The target was a DUF4325 domain-containing protein from Bacillales, possibly represented here by just one domain. The site comprised its N-terminal strand and the neighboring helices and loops. The binder was an antibody Fv. All structures and binding outcomes described here were computed, not measured.

Target sequence: MKLEIKLSDLGRSLMSRDIGEKAREQLLGVMEETRKITISFEGVFMISNSFADECLGKLIKTIGLQRFKECFEVSGLVDTSIELILKRAIKQRLAADQN

Starting Fv: VH: QVQLVQSGAEVKKPGSSVKVSCKASGGTFKFYAIGWVRQAPGQGLEWVGSVLPVLGTPNYARKFQGRVTITADKSSNIAYMELTSLRFEDTAVYYCARGPLGIMIRVYDKDGDQNYVWGQGTTVTVSS VL: QSALTQPPSASGSPGQSVTISCTGTYNDVGRYNYVSWYQQHAGKVPKLMIFEDSKRPSGVPDRFSGSKSGNTASLTVSGLQAEDEADYYCSSVAGSDGRVVFGGGTKLTVL

Backbone model:
Amino acid sequence: MKLEIKLSDLGRSLMSRDIGEKAREQLLGVMEETRKITISFEGVFMISNSFADECLGKLIKTIGLQRFKECFEVSGLVDTSIELILKRAIKQRLAADQN
Amino acid sequence: QVQLVQSGAEVKKPGSSVKVSCKASGGTFKFYAIGWVRQAPGQGLEWVGSVLPVLGTPNYARKFQGRVTITADKSSNIAYMELTSLRFEDTAVYYCARGPLGIMIRVYDKDGDQNYVWGQGTTVTVSS
Amino acid sequence: QSALTQPPSASGSPGQSVTISCTGTYNDVGRYNYVSWYQQHAGKVPKLMIFEDSKRPSGVPDRFSGSKSGNTASLTVSGLQAEDEADYYCSSVAGSDGRVVFGGGTKLTVL
Repeated sequence: MKLEIKLSDLGRSLMSRDIGEKAREQLLGVMEETRKITISFEGVFMISNSFADECLGKLIKTIGLQRFKECFEVSGLVDTSIELILKRAIKQRLAADQN
Repeated sequence: QVQLVQSGAEVKKPGSSVKVSCKASGGTFKFYAIGWVRQAPGQGLEWVGSVLPVLGTPNYARKFQGRVTITADKSSNIAYMELTSLRFEDTAVYYCARGPLGIMIRVYDKDGDQNYVWGQGTTVTVSS
Repeated sequence: QSALTQPPSASGSPGQSVTISCTGTYNDVGRYNYVSWYQQHAGKVPKLMIFEDSKRPSGVPDRFSGSKSGNTASLTVSGLQAEDEADYYCSSVAGSDGRVVFGGGTKLTVL
């Protein structure tokens, strides 16, 4: 069974912290040891730094990068700007932990 | 095959409560949203609320907020809808359904059957 | 009042195409890909015909198609057959809070 969560269910533009927090809570709630879940950005055309941090940055801070890679994969990144925003949010959270 | 089997018909008095069950068989229960939709005699479809069993948090139509409780028991694969303070206008067939019936983020089985099914319906009659 | 507006009736002759409209707000219809269509024969339970604006579940004939332009979704039934006579409901998910809205339904008559 290959599970997928489509972030486009939240809209084409993902801009707010409250939506990012909701997405993170749902990702944590569906996380399982034996199944990898695809986080799809297909149909998402814009995200904010705030959404990226609340959804993925804080998720990765909570469970760690290694555990994130074991449980999730990201797909559907049609726009390089979205990918860069996500990478920046993740990098910032990992850098804060190393201090 | 996914099947949804609902509890039997109910006759209730105004001011009382009803709890309808919806048992799922065949397929993965906890990752598929269960929605509750009602249809009064001769009327259209009206959404009551939904729950994603893995998360447990329901979403309710504003009209029913405060009177409805929707829950899911992942261990038994049963969803429930309880409606309180019943009125004559609550007389309807109440359906549970698996499908695109609310919930902010949906979980999809990429390799699975996109089998969207409705229960057989539960007639609730509010009569004095 | 239904949050989504459908014509109360539609009709066509066998072999023709009929289009049923479903109009709502930007937040209810236009913003996201949440429009679904249900077919309900008299005395039967509803059946999902279209989801995510235009996708067909397994077992639904390809003569049923969904589309959307702006805040109006459309169900088109081509090659109309007597068995297509039924009530048709659109639904969508209000994007701000995930609540479901239904149209009032359209009675399709095959002449």

Binder residues carry H: (heavy) or L: (light), and target residues have no prefix. Numbering is sequential along each chain, not by an antibody scheme. Each variant was made from, and compared with, the best design so far, called the baseline.

At the start, CDR-H3 lay along the target's strand. H:Y108 and H:K110 made backbone hydrogen bonds with E4 and K2, H:R106 formed a salt bridge with D9, and H:I105 and H:V107 supplied hydrophobic packing.

H:L55->F/H:V107->D/H:Y108->I/L:Y34->W was predicted to impair binding. The variant could not be placed reliably on the target, so any explanation rested on the old contacts. H:V107 had lain against L3 and I5, an unwelcoming spot for a carboxylate, and isoleucine could not replace the hydrogen bond from H:Y108 to D9.

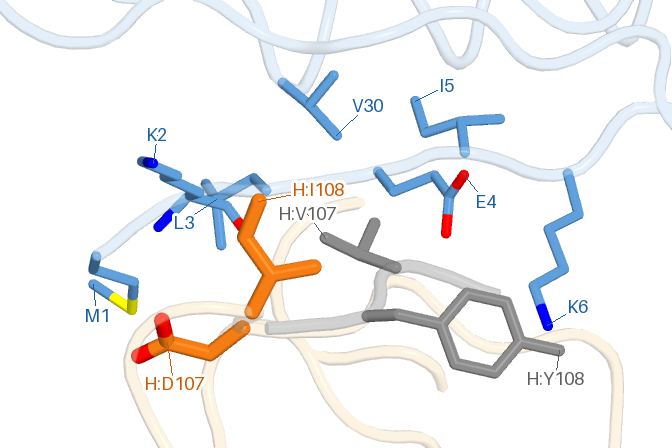
H:Y108->I and H:V107->D near M1 through K6 and V30, with the variant overlaid on the earlier pose, old side chains gray, new ones orange and target residues blue. Only one of the repeated predictions is pictured each time, with dashes for its possible hydrogen bonds; only those that persist from model to model count as bonds in the text.

H:L55->F/H:Y108->K/L:N33->K/L:Y34->F was a poorer predicted binder. Its position was uncertain. Lysine replaced a ring that had rested on E4 and K6, and phenylalanine lacked the hydroxyl with which L:Y34 had bonded to the backbone of D9 and L10. Either loss may have mattered.

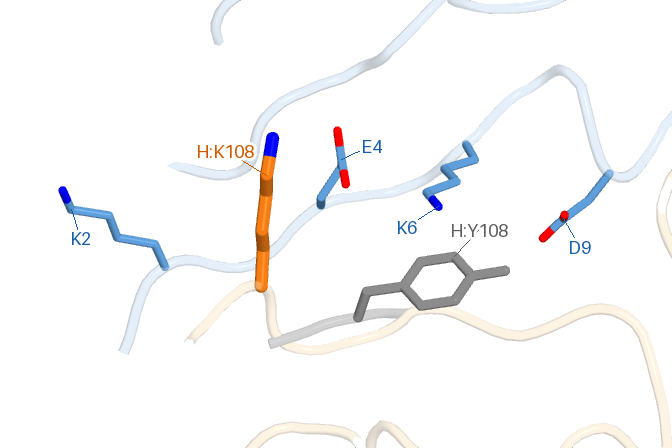
H:Y108->K near K2, E4, K6 and D9, with the variant overlaid on the earlier pose.

With H:F31->R/H:Y108->K, predicted affinity was lower. No dependable binding mode emerged. H:F31 in CDR-H1 had covered L3 and V30, so both mutations traded a packed aromatic ring for a flexible cation, plausibly a poor exchange.

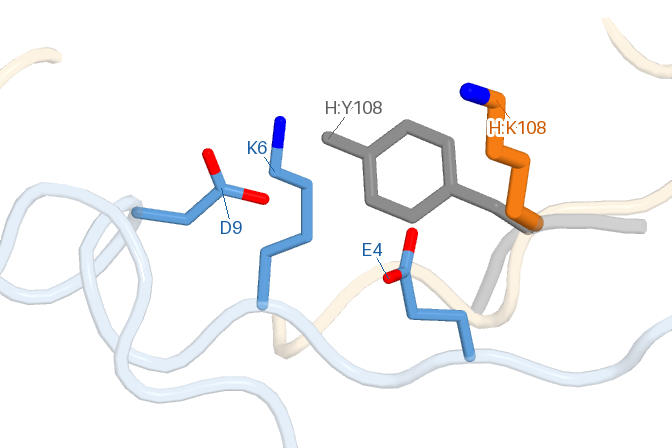
H:Y108->K beside E4, K6 and D9.

H:Y108->F/L:Y32->I left predicted affinity about unchanged. H:F108 lost the bond to D9 and moved its backbone pairing from E4 to K2, while H:K110 lost touch with E4 and H:D111 with K2. In CDR-L1, L:I32 only grazed R12, where tyrosine had covered L10 and G11. New contacts, including a salt bridge from H:K30 to E33, may have offset the losses. The baseline was retained.

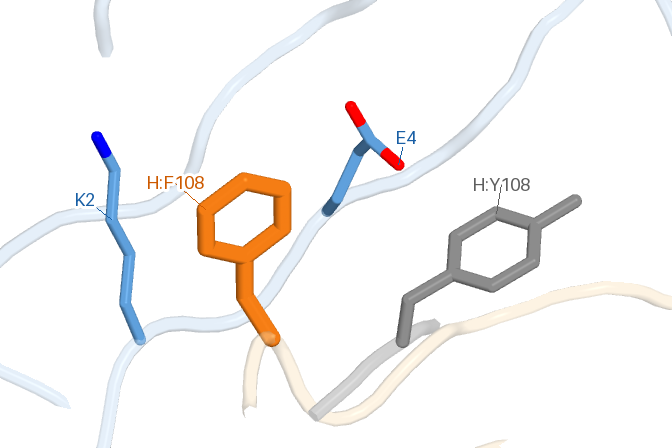
H:Y108->F beside K2 and E4, with the old binder overlaid on the new pose.

H:L55->W/H:R106->K/H:D109->T/L:Y32->L was computed to be unfavorable. The complex was not modelled with confidence. Lysine kept the charge of H:R106 but not the guanidinium group that had engaged D9. Tryptophan may also have been too bulky where H:L55, in CDR-H2, met the helix at Q26 and G29.

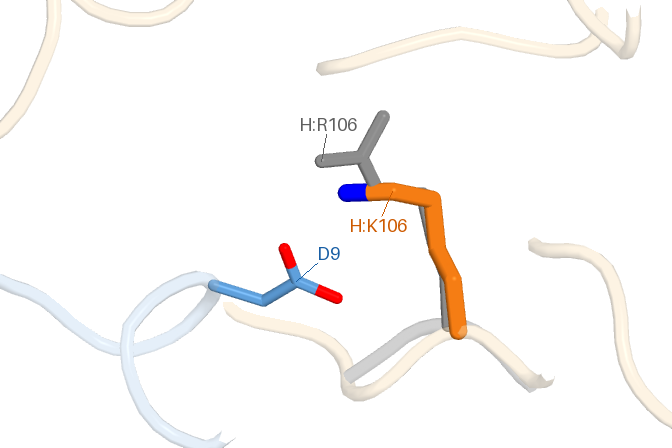
H:R106->K beside D9.

H:K30->M/H:V107->A/H:D111->R/L:Y34->V was predicted to destabilize the complex. Again the arrangement was unresolved. Alanine offered less surface to L3 and I5, arginine put a positive charge where H:D111 had touched K2, and valine could not reproduce the hydrogen bonds of L:Y34.

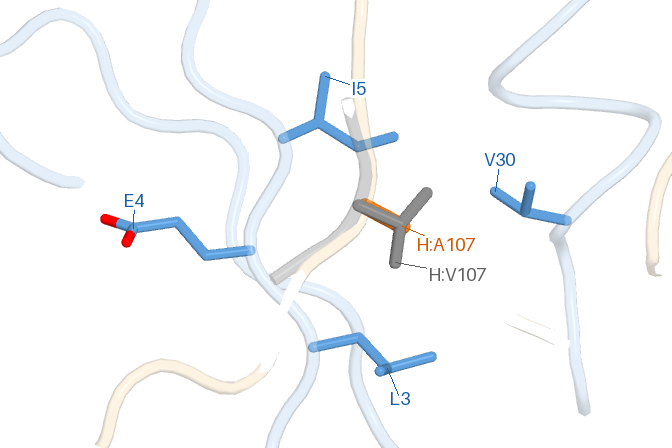
H:V107->A near L3, E4, I5 and V30.

For H:F31->Y/H:I105->T/H:Y108->V/L:Y34->V, predicted affinity fell. There was no reliable geometry to inspect. H:I105 had nestled among I5, L10, A23 and Q26, a largely nonpolar pocket that the smaller, polar threonine probably suited less well, though two interface tyrosines were removed along with it.

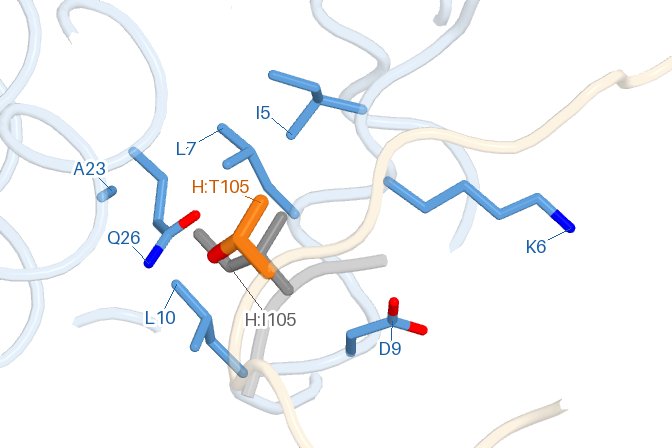
H:I105->T near I5, L10, A23 and Q26.

H:L101->F/H:I103->T/H:D111->N/L:V29->D was predicted to improve binding greatly. It became the baseline, although the new side chains did little directly. H:T103 brushed D9, H:N111 gave up the aspartate's contact with K2, and the other two made no consistent contact.

Instead, the pose shifted. H:M104, previously touching only L10, now also reached I5, D9 and Q26 and paired its backbone with K6. H:I105 left L10, A23 and Q26 but kept I5. H:R106 paired with the backbone of E4 while retaining its salt bridge to D9, and H:V107 lay over M1 and L3. On the light chain, L:Y34 hydrogen-bonded to S8 and L:E52 formed a salt bridge with K6. This new alignment of CDR-H3 along the strand probably underlay the gain, but no single mutation could be credited.

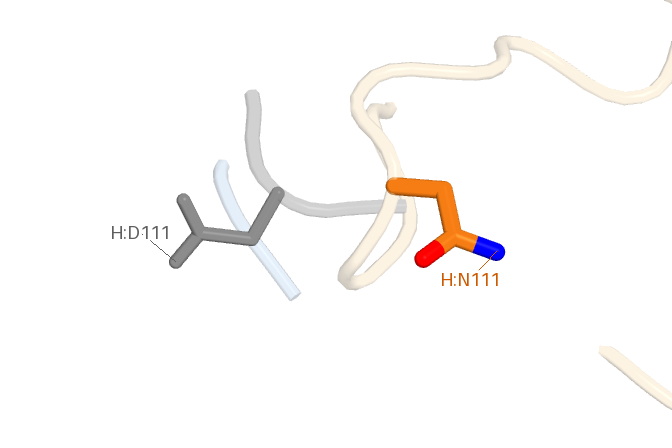
H:D111->N, with the old binder overlaid on the new pose and no target residue close enough to draw.

H:R106->K/H:V107->T was a much poorer predicted binder. Lysine preserved both the backbone bond to E4 and the salt bridge to D9, whereas threonine kept M1 but lost L3. H:M104 also moved away from D9 toward L7 and A23. A hydroxyl on the strand's hydrophobic face was a plausible cost, although these contact changes seemed modest for so large a drop.

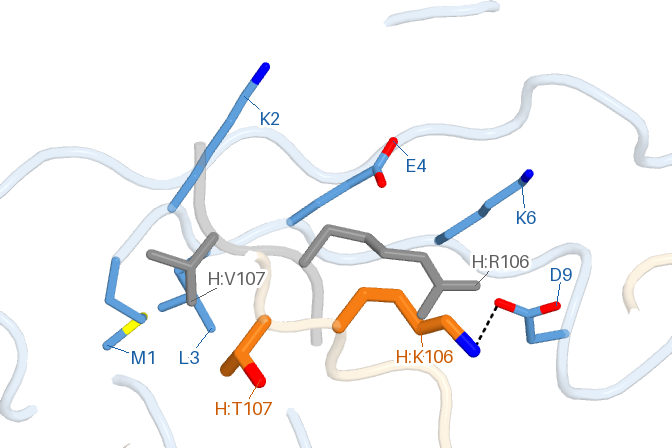
H:R106->K and H:V107->T beside M1 through E4, K6 and D9.

H:M104->K/H:I105->R/L:Y32->W/L:Y34->H was predicted to destabilize the complex severely. The Fv adopted a different pose, with H:K104 against the like-charged R67 and H:R105 just reaching it. Neither new light-chain ring engaged the target. The surface around I5 and L10 probably could not accommodate cations in place of hydrophobic side chains.

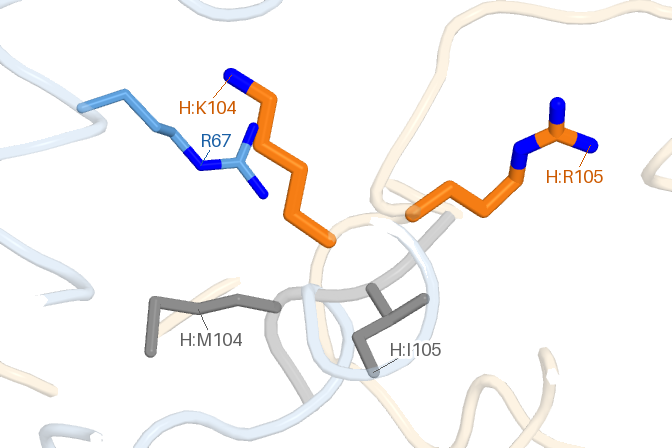
H:M104->K and H:I105->R near R67, with the old binder overlaid on the new pose.

With H:F31->L/H:M104->Q/L:Y32->Q/L:E52->Q, predicted affinity was far lower. The variant had no well-defined placement. Glutamine approximated methionine's length but would bring a polar amide to I5 and L10. L:Q52 removed the charge that had paired with K6, and the rings at H:F31 and L:Y32 were lost too, leaving several possible causes.

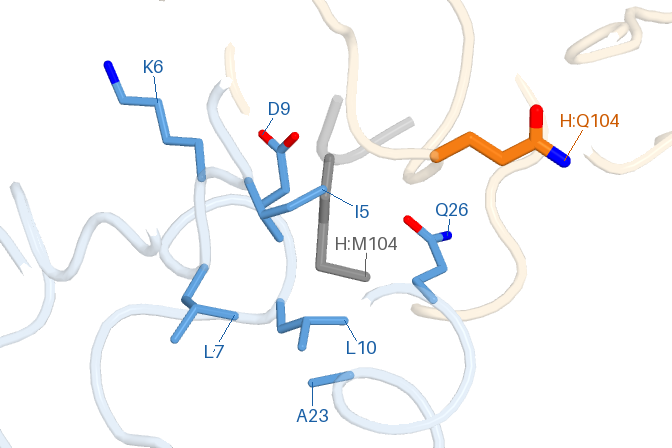
H:M104->Q near I5, K6, L10 and Q26, with the variant overlaid on the earlier pose.

H:T28->I/L:G30->Y/L:Y32->L/L:K55->V was computed to be strongly unfavorable. H:I28 still touched M1, but neither L:Y30 nor L:L32 held on to the G11–R12 loop. Valine removed the positive charge of L:K55 from beside K6, yet H:R106 now had its own charge near that lysine. Losing the loop contact may have hurt in this pose, even though the earlier variant with L:Y32->I had been neutral.

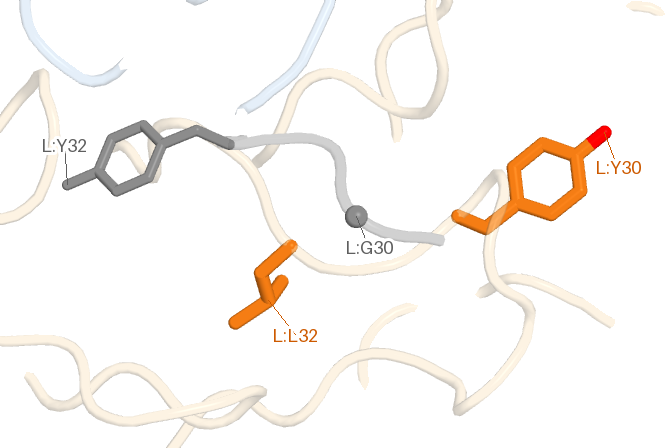
L:Y32->L and L:G30->Y, with the old binder overlaid on the new pose and no target residue close enough to draw.

H:L55->M/L:S96->G was a better predicted binder. Both mutations were carried forward. Methionine stayed against G29 but lost leucine's contact with Q26, and the glycine in CDR-L3 dropped a marginal contact with K22. A flexible, unbranched side chain may have fitted the helix more easily, but the contacts did not explain the gain.

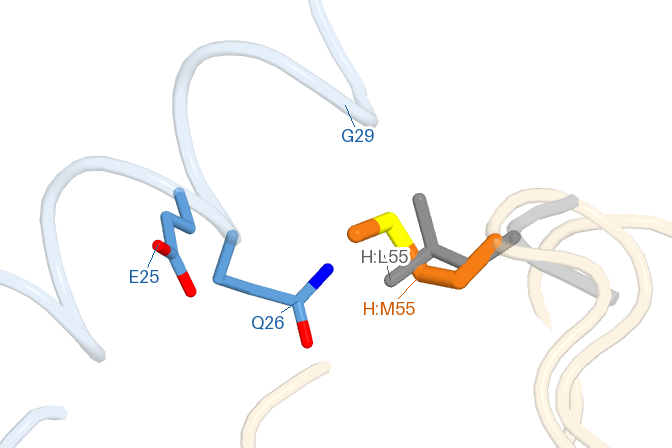
H:L55->M beside E25, Q26 and G29.

H:T28->R/L:Y34->H was predicted to impair binding. H:R28 formed a salt bridge with E32, but H:K30 lost its own bridge to that residue, and the arginine sat near the positive R35. L:H34 hydrogen-bonded to D9 instead of S8. The new polar contacts thus replaced old ones, perhaps at the added cost of repulsion.

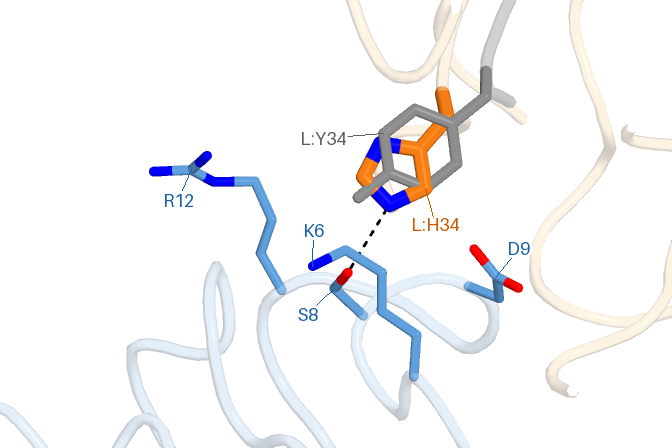
L:Y34->H near K6, S8, D9 and R12.

H:L52->I/H:P58->A/H:K110->E/L:R31->E was predicted to stabilize the complex. This variant became the baseline. L:R31 had been close to the like-charged K22, whereas glutamate lightly touched R12, so relief of repulsion was a reasonable but unisolated explanation. None of the new heavy-chain residues made a persistent contact. Elsewhere, H:R106 gained packing against E4, and the salt bridge from H:K30 to E32 was lost, suggesting that it was dispensable.

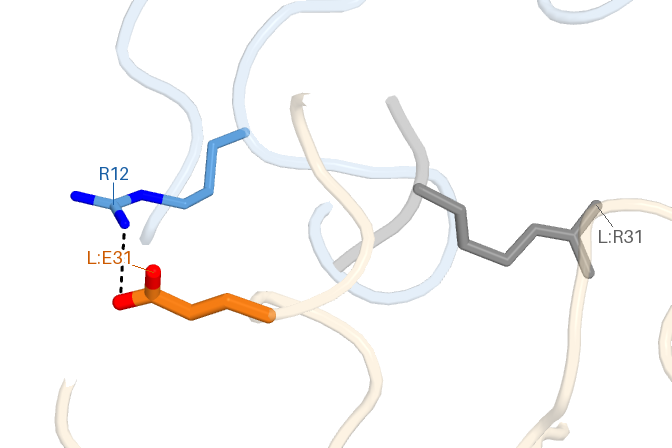
L:R31->E near R12, with the old binder overlaid on the new pose.

For H:F31->Y/H:R106->I, predicted affinity dropped sharply. Tyrosine kept M1 and L3 and added a hydrogen bond to E33. Isoleucine preserved the backbone bond to E4 but could not form the salt bridge with D9. H:I105 also lost Q26 and V30, and L:Y34 lost its bond to S8. New contacts at the periphery apparently could not compensate for a loosened center.

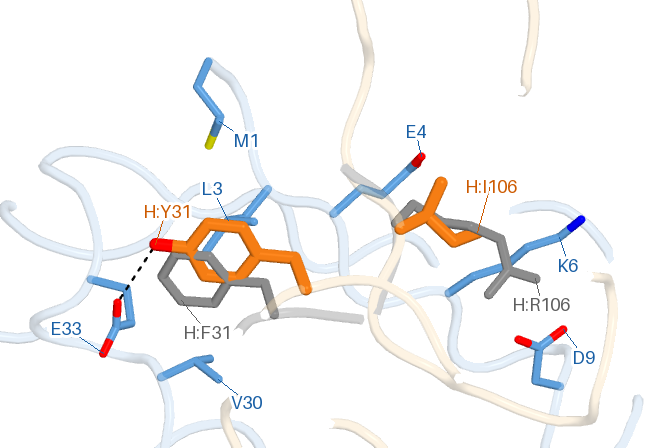
H:R106->I and H:F31->Y near M1, L3, E4, K6, D9 and E33.

H:F31->Y/H:M104->H/H:I105->H/L:N33->R was a far poorer predicted binder. Its binding mode could not be established. Rigid, polar imidazoles replaced the side chains that had covered I5, L10, Q26 and V30, probably a poor match, although the other mutations may have contributed.

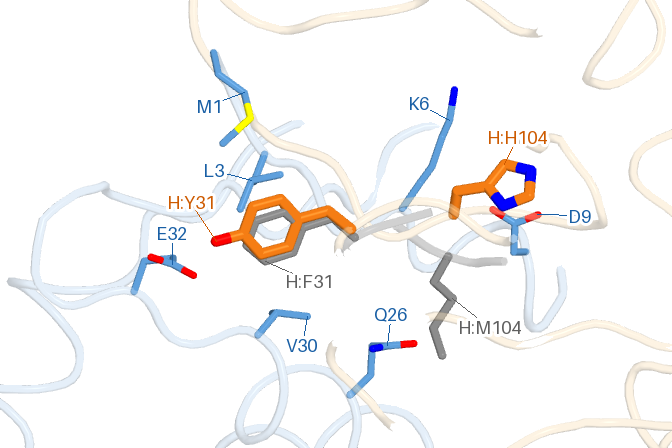
H:M104->H and H:F31->Y near M1, L3, K6, Q26 and V30, with the variant overlaid on the earlier pose.

The best design was the baseline reached with H:L52->I/H:P58->A/H:K110->E/L:R31->E, which also carried H:L101->F/H:I103->T/H:D111->N/L:V29->D and H:L55->M/L:S96->G. Its predicted affinity was far higher than that of the starting Fv, and its interface was modelled with confidence.

Final Fv: VH: QVQLVQSGAEVKKPGSSVKVSCKASGGTFKFYAIGWVRQAPGQGLEWVGSVIPVMGTANYARKFQGRVTITADKSSNIAYMELTSLRFEDTAVYYCARGPFGTMIRVYDENGDQNYVWGQGTTVTVSS VL: QSALTQPPSASGSPGQSVTISCTGTYNDDGEYNYVSWYQQHAGKVPKLMIFEDSKRPSGVPDRFSGSKSGNTASLTVSGLQAEDEADYYCSSVAGGDGRVVFGGGTKLTVL

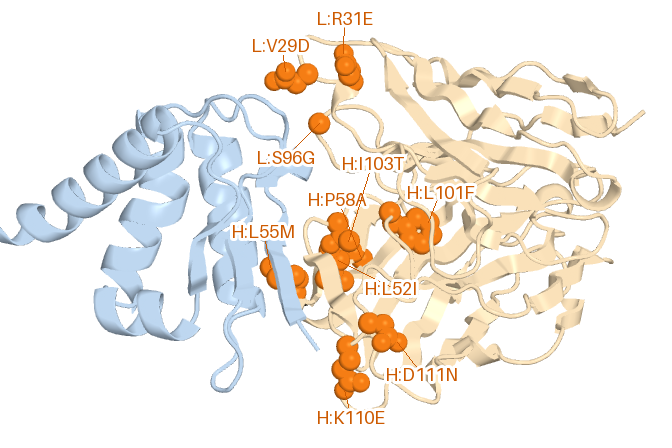
The whole final complex, with the target pale blue, the binder pale orange and side chains that differ from the start shown as orange spheres.

The predictions favored a CDR-H3 running along the target's N-terminal strand, with backbone bonds from H:M104 to K6, H:R106 to E4 and H:Y108 to K2. Its side chains matched the strand's alternating faces. Hydrophobic H:M104, H:I105 and H:V107 covered M1, L3, I5, L10 and the adjacent helix, while H:R106 paired with D9 and the aromatic H:Y108 lay over K2 and E4. Around this core, the favored design had phenylalanine at H:31 against M1 and L3, methionine at H:55 against Q26 and G29, tyrosines at L:32 and L:34 for the stretch from S8 to R12, and acidic L:E52 opposite K6.

The predictions disfavored variants with polar or charged residues at H:104, H:105 or H:107, with H:R106 or L:Y34 replaced, or with bulky aromatics at H:55. Because mutations always came in groups, these preferences were inferences. The predicted gains came from leaving the core side chains intact and changing the residues around them.